Target, Migration and invasion enhancer 1: MSGEPAPVSVVPPPGEVEAGSGVHIVVEYCKPCGFEATYLELASAVKEEYPGIEIESRLGGTGAFEIEINGQLVFSKLENGGFPYEKDLMEAIRRASNGEPVEKITNSRPPCVIL

Starting minibinder: SLVIYIDELPKMSYEDLVRMRDAILNEAGMSSEEAKALLKEDYPEAAEMFDEAEKLIEQVKQNPSPELKAEVREKLTAALIVLAKKIAKLRAAS

Modelled complex:
Amino acid sequence: MSGEPAPVSVVPPPGEVEAGSGVHIVVEYCKPCGFEATYLELASAVKEEYPGIEIESRLGGTGAFEIEINGQLVFSKLENGGFPYEKDLMEAIRRASNGEPVEKITNSRPPCVIL
Amino acid sequence: SLVIYIDELPKMSYEDLVRMRDAILNEAGMSSEEAKALLKEDYPEAAEMFDEAEKLIEQVKQNPSPELKAEVREKLTAALIVLAKKIAKLRAAS
Repeated sequence: MSGEPAPVSVVPPPGEVEAGSGVHIVVEYCKPCGFEATYLELASAVKEEYPGIEIESRLGGTGAFEIEINGQLVFSKLENGGFPYEKDLMEAIRRASNGEPVEKITNSRPPCVIL
Repeated sequence: SLVIYIDELPKMSYEDLVRMRDAILNEAGMSSEEAKALLKEDYPEAAEMFDEAEKLIEQVKQNPSPELKAEVREKLTAALIVLAKKIAKLRAAS
């Protein structure tokens, strides 16, 4: 939690572990559904907050946007609907990185489109 | 106005998805060709899915089969999600 500058240092500080180290996220999403942009935005935000994170995607079924953290399903569009808020995903990652229990994300963005 | 519950589309039958396609096109005042062109601008996978679904729908009319209907369901679901979102975004920008 130190606010130290981010130097390109010769001697790394003790306990030099990047935020998010040891956390692996897989997002399984429907690419033909147009969910790739959502994934890329989310992945970018996660990597910025947690530089040590591993985040990857894989092809999901129709309508899928399913997020696993260290093999545990934490958000399911197929079950829950919507898309997860970034803040809720960041909290799940924080808990995982600290070895705390990770709960499913149940808050989501609105479920419909109005034409 | 047409309200589209995006999370319900993957659960719809073949018949309901075809009706939803018609409802979206009618609400937008678009032909199928116009919708495909719109998708192709920045969602080429969705445009391909839409085009393939249209061709399969014609095959189902000639010789219905559960396998063909299932294929339409998958392709049309993906394409309609993108189409609805893109139409809504264009309307919000106008």

Every structure and change in binding described here is predicted by a model, and none is measured.

Q: The starting design has no reliable placement on the target, so its contacts are unknown. What do Ile81→Phe and Val82→Ile do in the binder's fifth helix?

A: Predicted affinity stays about the same, and the starting design remains the incumbent, the best so far. Enlarging these two hydrophobic side chains does not settle where the binder sits.

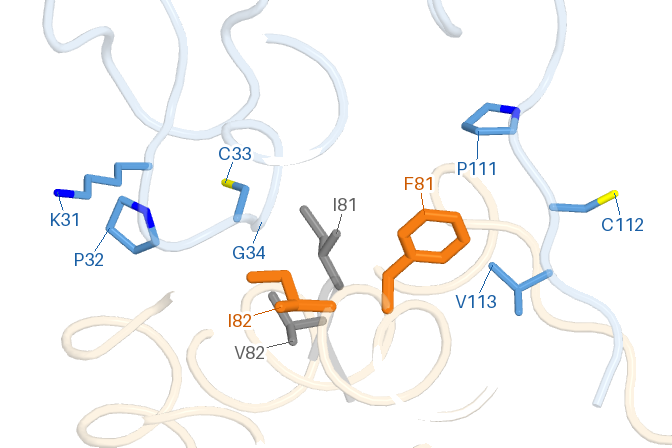
Binder Ile81→Phe and Val82→Ile, with old side chains in gray, new ones in orange, and target residues including Pro32, Cys33 and Val113 in blue. Dashes in these pictures mark polar contacts in a single prediction; only those that persist from model to model count as bonds in the text.

Q: What about Ile4→Asn in the binder's strand, together with Ile24→Met in its second helix?

A: Predicted affinity falls, and the placement stays uncertain. Asparagine is more polar than isoleucine and less suited to a strand, which may contribute, but either substitution could be responsible.

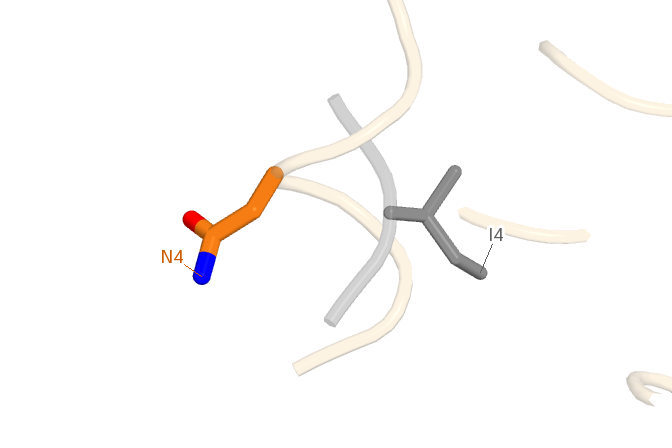
Binder Ile4→Asn, with the old binder overlaid on the new pose and no target residue close enough to draw.

Q: How does the binder fare with Ala84→Trp and Arg91→Ala, both in the fifth helix?

A: This step is expected to reduce affinity. It adds a bulky ring and removes a positive charge, and without a dependable pose neither change can be tied to a contact.

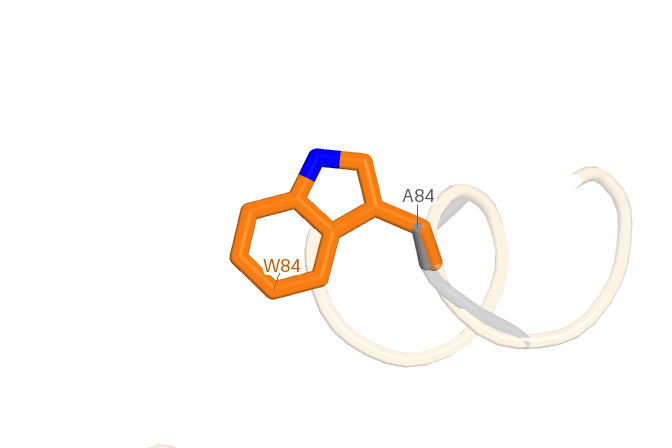
Binder Ala84→Trp, with the old binder overlaid on the new pose and no target residue in drawing range.

Q: What follows from Glu45→Asp in the binder's fourth helix and Thr77→Asn in its fifth?

A: Predicted affinity hardly moves, so the incumbent stays. One position keeps its negative charge and the other remains polar, while the binding geometry is still unresolved.

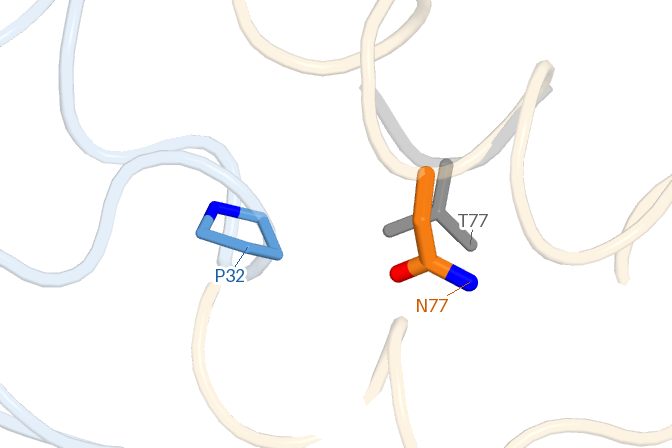
Binder Thr77→Asn near target Pro32, with the old binder overlaid on the new pose.

Q: What happens when the binder gains two charges, through Tyr5→Arg in the strand and Ala84→Glu in the fifth helix?

A: Predicted affinity falls. Charges can be costly where they lack water or a partner, but there are no trustworthy contacts to show whether that applies here.

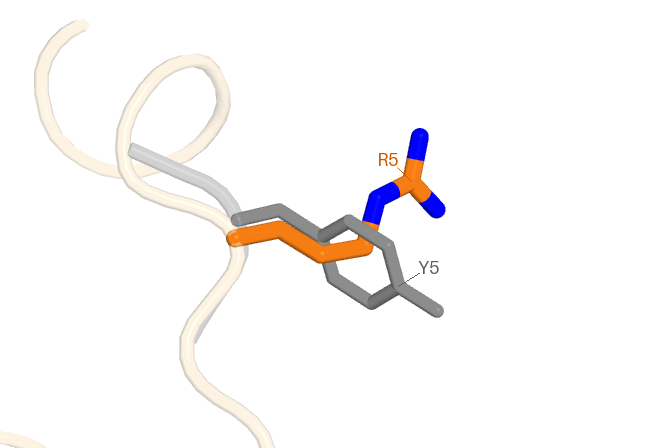
Binder Tyr5→Arg, with the old binder overlaid on the new pose and no target residue near enough to show.

Q: What does Ile4→Ala do by itself in the binder's strand?

A: It is expected to reduce affinity, again without a settled pose. Both replacements of Ile4 remove a branched, hydrophobic side chain that favors strands, which suggests that this character matters.

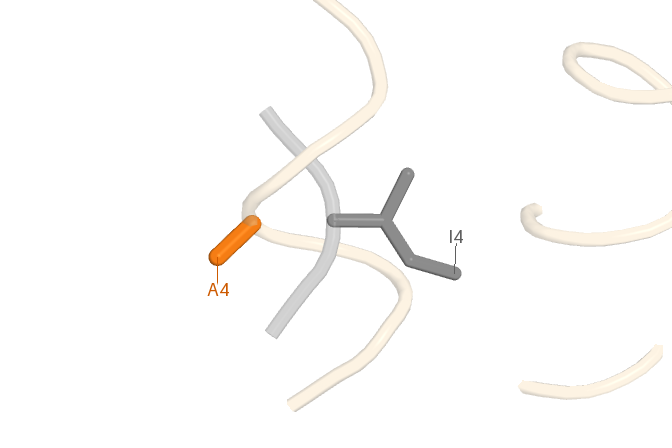
Binder Ile4→Ala, with the old binder overlaid on the new pose and no target residue close enough to draw.

Q: And Tyr5→Phe, at the neighboring binder position?

A: Predicted affinity is essentially unchanged, and the placement remains unclear. The tyrosine hydroxyl appears to matter little in this background.

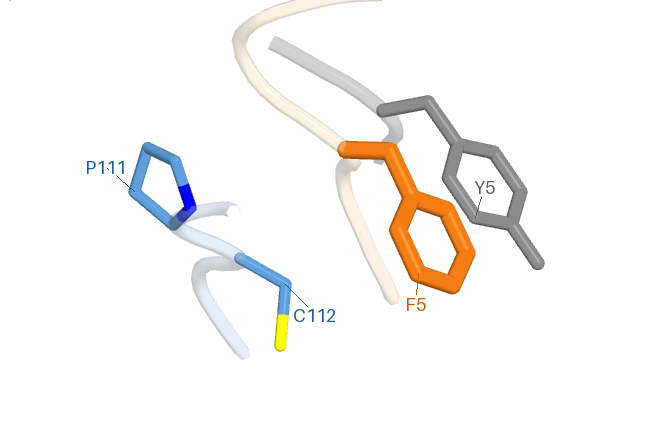
Binder Tyr5→Phe beside target Pro111 and Cys112.

Q: What comes of Glu27→Tyr in the binder's second helix with Glu58→Gln in its fourth?

A: Together they are expected to reduce affinity. Two negative charges disappear, but the pose is too uncertain for contacts to explain the result.

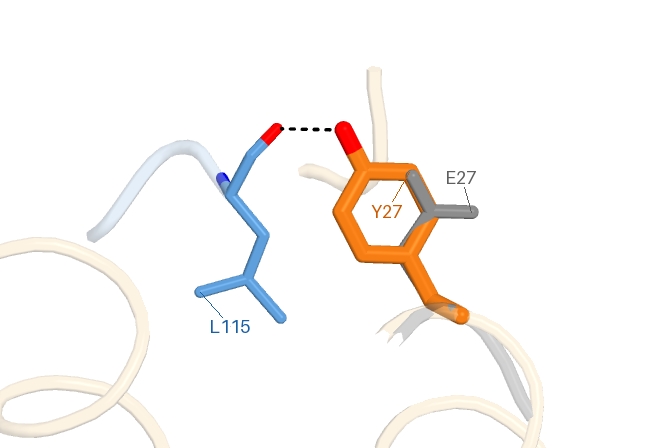
Binder Glu27→Tyr near target Leu115, with the old binder overlaid on the new pose.

Q: How do Ala70→Glu and Val82→Ile play out in the binder's fifth helix?

A: Predicted affinity holds about level, and the starting design is still the incumbent. Isoleucine at position 82 has now appeared in two pairs, neither of which yields a well-defined complex.

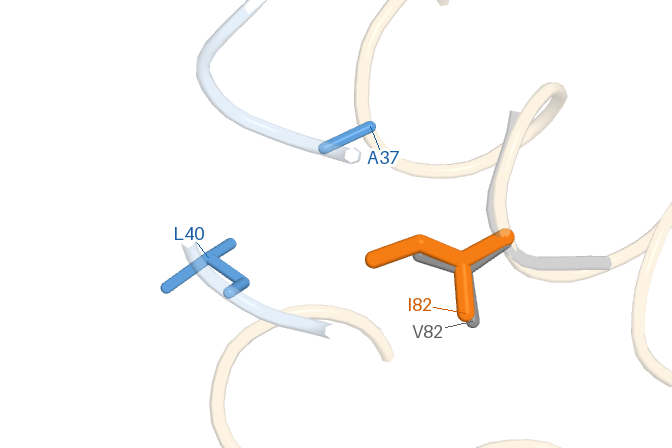
Binder Val82→Ile near target Ala37 and Leu40, with the old binder overlaid on the new pose.

Q: What about Tyr5→Trp in the binder's strand, with Val82→Ser in its fifth helix?

A: Predicted affinity rises, and this design becomes the incumbent. The binder now has a well-defined pose, in which its Trp5 rests against target Cys112 and its Ser82 hydrogen bonds to the backbone of target Pro32, Cys33 and Gly34.

A small hydroxyl side chain can plausibly satisfy exposed backbone groups in a way that valine and isoleucine cannot, while tryptophan offers a broader packing surface than tyrosine or phenylalanine. The substitutions arrive together, so neither can claim the gain alone.

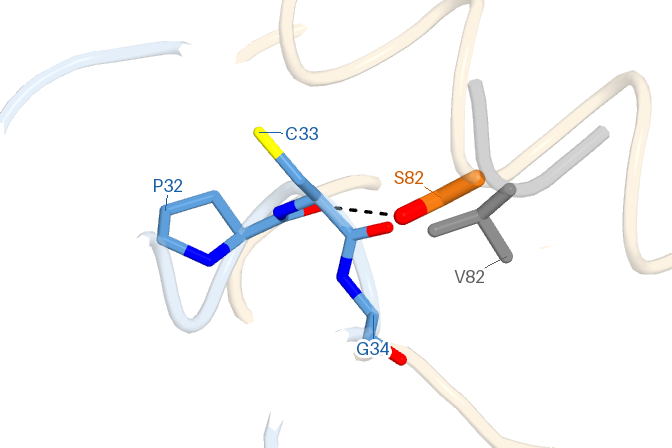
Binder Val82→Ser beside target Pro32, Cys33 and Gly34.

Q: In the binder's fifth helix, Ala78 sits against target Pro32 and Ala84 against target Val113. What do Ala78→Asn and Ala84→Val do?

A: Predicted affinity falls sharply, and the defined pose is lost. Both replacements are larger than alanine, so crowding at one or both contacts is a reasonable guess. The incumbent keeps its alanines.

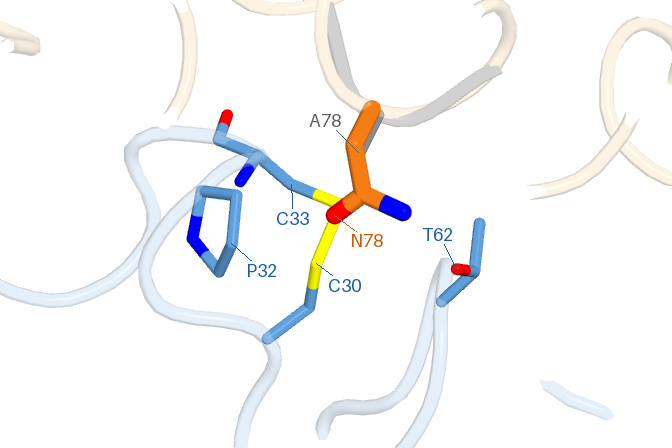
Binder Ala78→Asn near target Cys30, Pro32, Cys33 and Thr62, with the variant overlaid on the earlier design's pose.

Q: Binder Arg91, in the fifth helix, hydrogen bonds to the backbone of target Leu115. What happens with Arg91→Met?

A: There is little change in predicted affinity, and arginine stays. Methionine lies against the same leucine, so nonpolar contact may make up for the missing hydrogen bond.

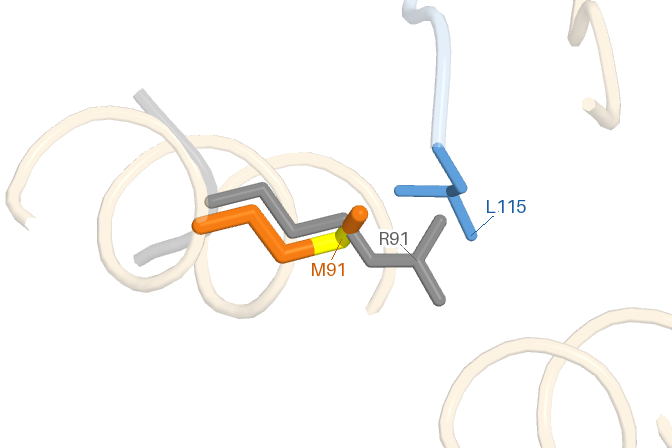
Binder Arg91→Met beside target Leu115.

Q: Ile6, in the binder's first helix, touches target Pro111 and Val113 and shares a backbone hydrogen bond with that proline. What does Ile6→Leu do?

A: It is expected to reduce affinity greatly, and the binder can no longer be placed reliably. The two side chains have the same size but branch at different carbons, so this position seems to depend on shape as well as hydrophobicity.

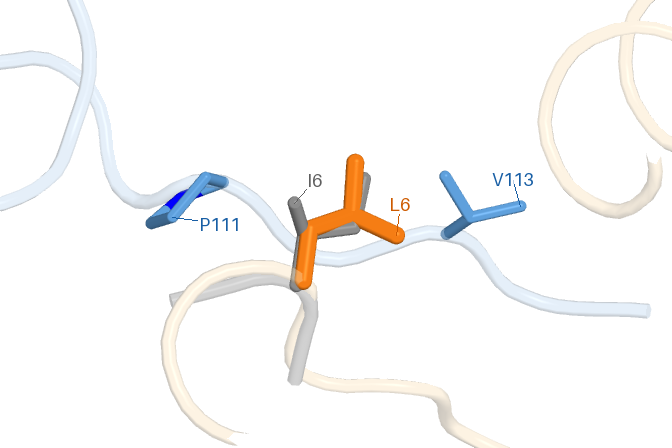
Binder Ile6→Leu beside target Pro111 and Val113.

Q: Glu45, in the binder's fourth helix, forms a salt bridge with target Lys31 and touches target Pro32. Ile81, in the fifth, nestles against target Cys33 and Phe35. What follows from Glu45→Gln with Ile81→Tyr?

A: Predicted affinity falls steeply, and no clear pose remains. Glutamine cannot form the salt bridge, and tyrosine brings a bulky ring and a hydroxyl to a nonpolar contact, so either could be at fault. Phenylalanine at position 81 seemed tolerated earlier, but that design had no defined interface to lose.

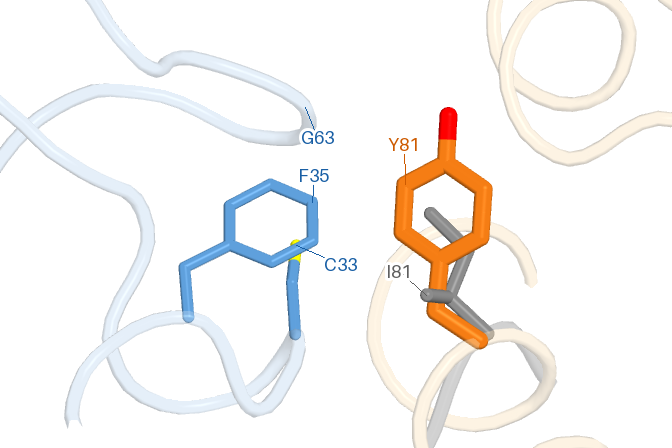
Binder Ile81→Tyr near target Cys33, Phe35 and Gly63.

Q: Leu2, in the binder's strand, meets target Leu115 through packing and a backbone hydrogen bond. Lys85, in the fifth helix, hydrogen bonds to the backbone of target Gly34. What comes of Leu2→Met with Lys85→Leu?

A: The pair is expected to enhance affinity, and both substitutions join the incumbent. Binder Met2 keeps the same contacts, while binder Leu85 now lies against target Gly34 and Phe35. Elsewhere, binder Asp7 reaches target Lys77. Binder Glu45 and Ala84 lose their packing against target Pro32 and Val113, respectively, and binder Glu74 loses a backbone hydrogen bond to target Thr62.

Leucine against an aromatic ring is chemically sensible, but this step cannot separate its effect from that of the methionine.

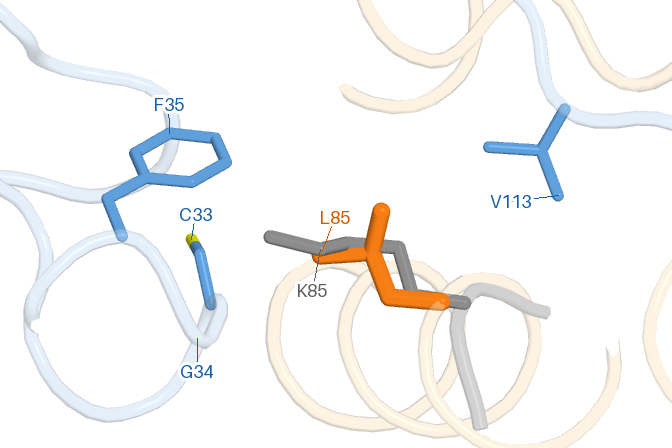
Binder Lys85→Leu near target Cys33, Gly34, Phe35 and Val113.

Q: Glu27, in the binder's second helix, touches target Leu115, and binder Leu85 covers target Gly34 and Phe35. How do Glu27→Gln and Leu85→Gln fare?

A: Predicted affinity is about the same, so the incumbent stands. Binder Gln27 still touches target Leu115, and binder Gln85 hydrogen bonds to the backbone of target Cys33. Position 85 apparently need not be hydrophobic. If it contributed to the previous gain, shedding the lysine's charge may have mattered more than adding packing.

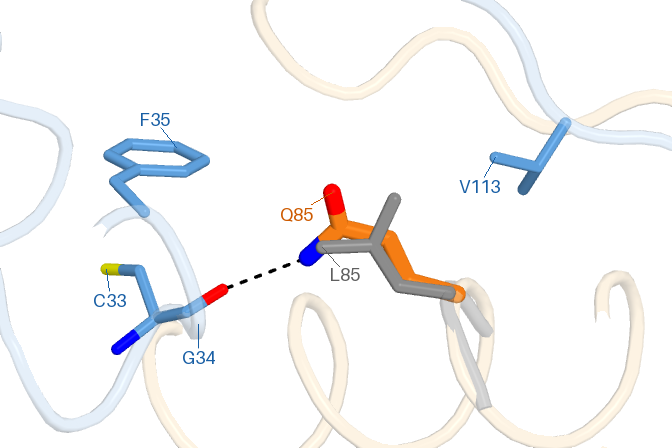
Binder Leu85→Gln near target Cys33, Gly34, Phe35 and Val113.

Q: Ala46, in the binder's fourth helix, only grazes target Pro32, while binder Ile81 sits against target Cys33 and Phe35. What happens with Ala46→Glu and Ile81→Lys?

A: A large fall in predicted affinity follows, and the pose becomes uncertain. Both substitutions put long, charged side chains beside largely nonpolar target residues. Crowding or the cost of stripping water from a charge could explain the loss at either position.

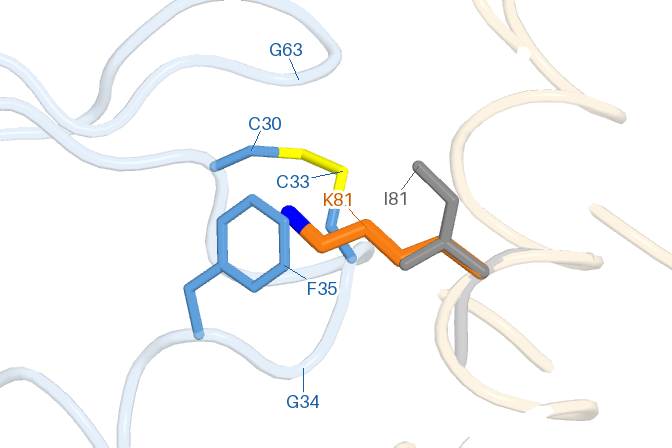
Binder Ile81→Lys near target Cys30, Cys33 and Phe35, with the variant overlaid on the earlier design's pose.

Q: Tyr43, in a binder loop, rests on target Gly34. What does Tyr43→Glu do?

A: Predicted affinity rises, giving a new incumbent. Binder Glu43 lies along target Lys31 and forms a salt bridge with it, which likely outweighs repulsion from the nearby target Glu36.

The surroundings also adjust, and binder Ala46 settles against target Pro32. Binder Ser82 gives up its side-chain hydrogen bonds to target Cys33 and Gly34, and instead bonds backbone to backbone with that cysteine.

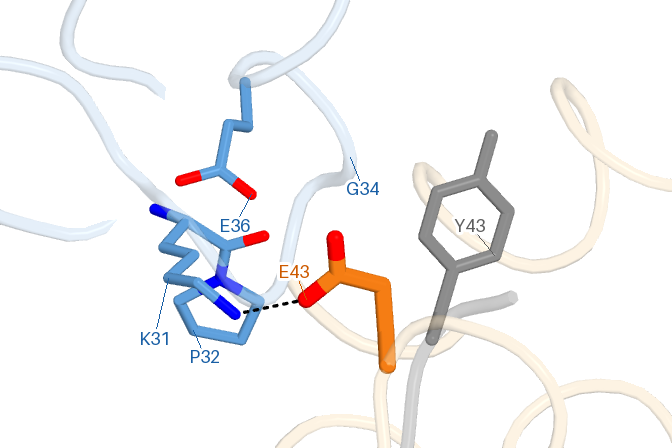
Binder Tyr43→Glu near target Lys31, Pro32, Gly34 and Glu36.

The best design overall carries Leu2→Met, Tyr5→Trp, Tyr43→Glu, Val82→Ser and Lys85→Leu. Its interface is modelled with confidence, and its predicted affinity is far above that of the start.

Final sequence: SMVIWIDELPKMSYEDLVRMRDAILNEAGMSSEEAKALLKEDEPEAAEMFDEAEKLIEQVKQNPSPELKAEVREKLTAALISLALKIAKLRAAS

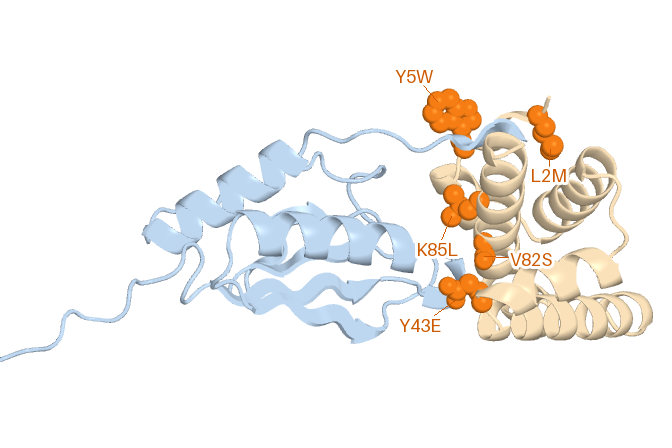
The whole final complex, with the target in pale blue, the binder in pale orange, and side chains that differ from the start as orange spheres.

The predictions favor a binder that holds two main patches of this target. The first is the target's tail, from Pro111 to Leu115, which pairs with the backbone of binder Met2, Ile4 and Ile6. Isoleucine is preferred at positions 4 and 6, each supported by a single substitution, and Trp5 lays a large aromatic ring against target Pro111 and Cys112. Binder Ile24, Glu27, Ile87 and Arg91 gather around target Leu115, with methionine serving about equally well at position 91.

The second patch runs from target Lys31 to Phe35. Here the favored binder has an acidic residue at 43 to meet the lysine, isoleucine at 81 against the cysteine and phenylalanine, a small hydrogen-bonding residue at 82, and an uncharged leucine or glutamine at 85. Of these, only Glu43 is tested on its own.

The predictions argue against changing the branching of binder Ile6 or trimming Ile4. With less certainty, because the evidence comes from paired substitutions, they also discourage enlarging binder Ala78 or Ala84, neutralizing Glu45, adding a charge at 46, or placing tyrosine or lysine at 81.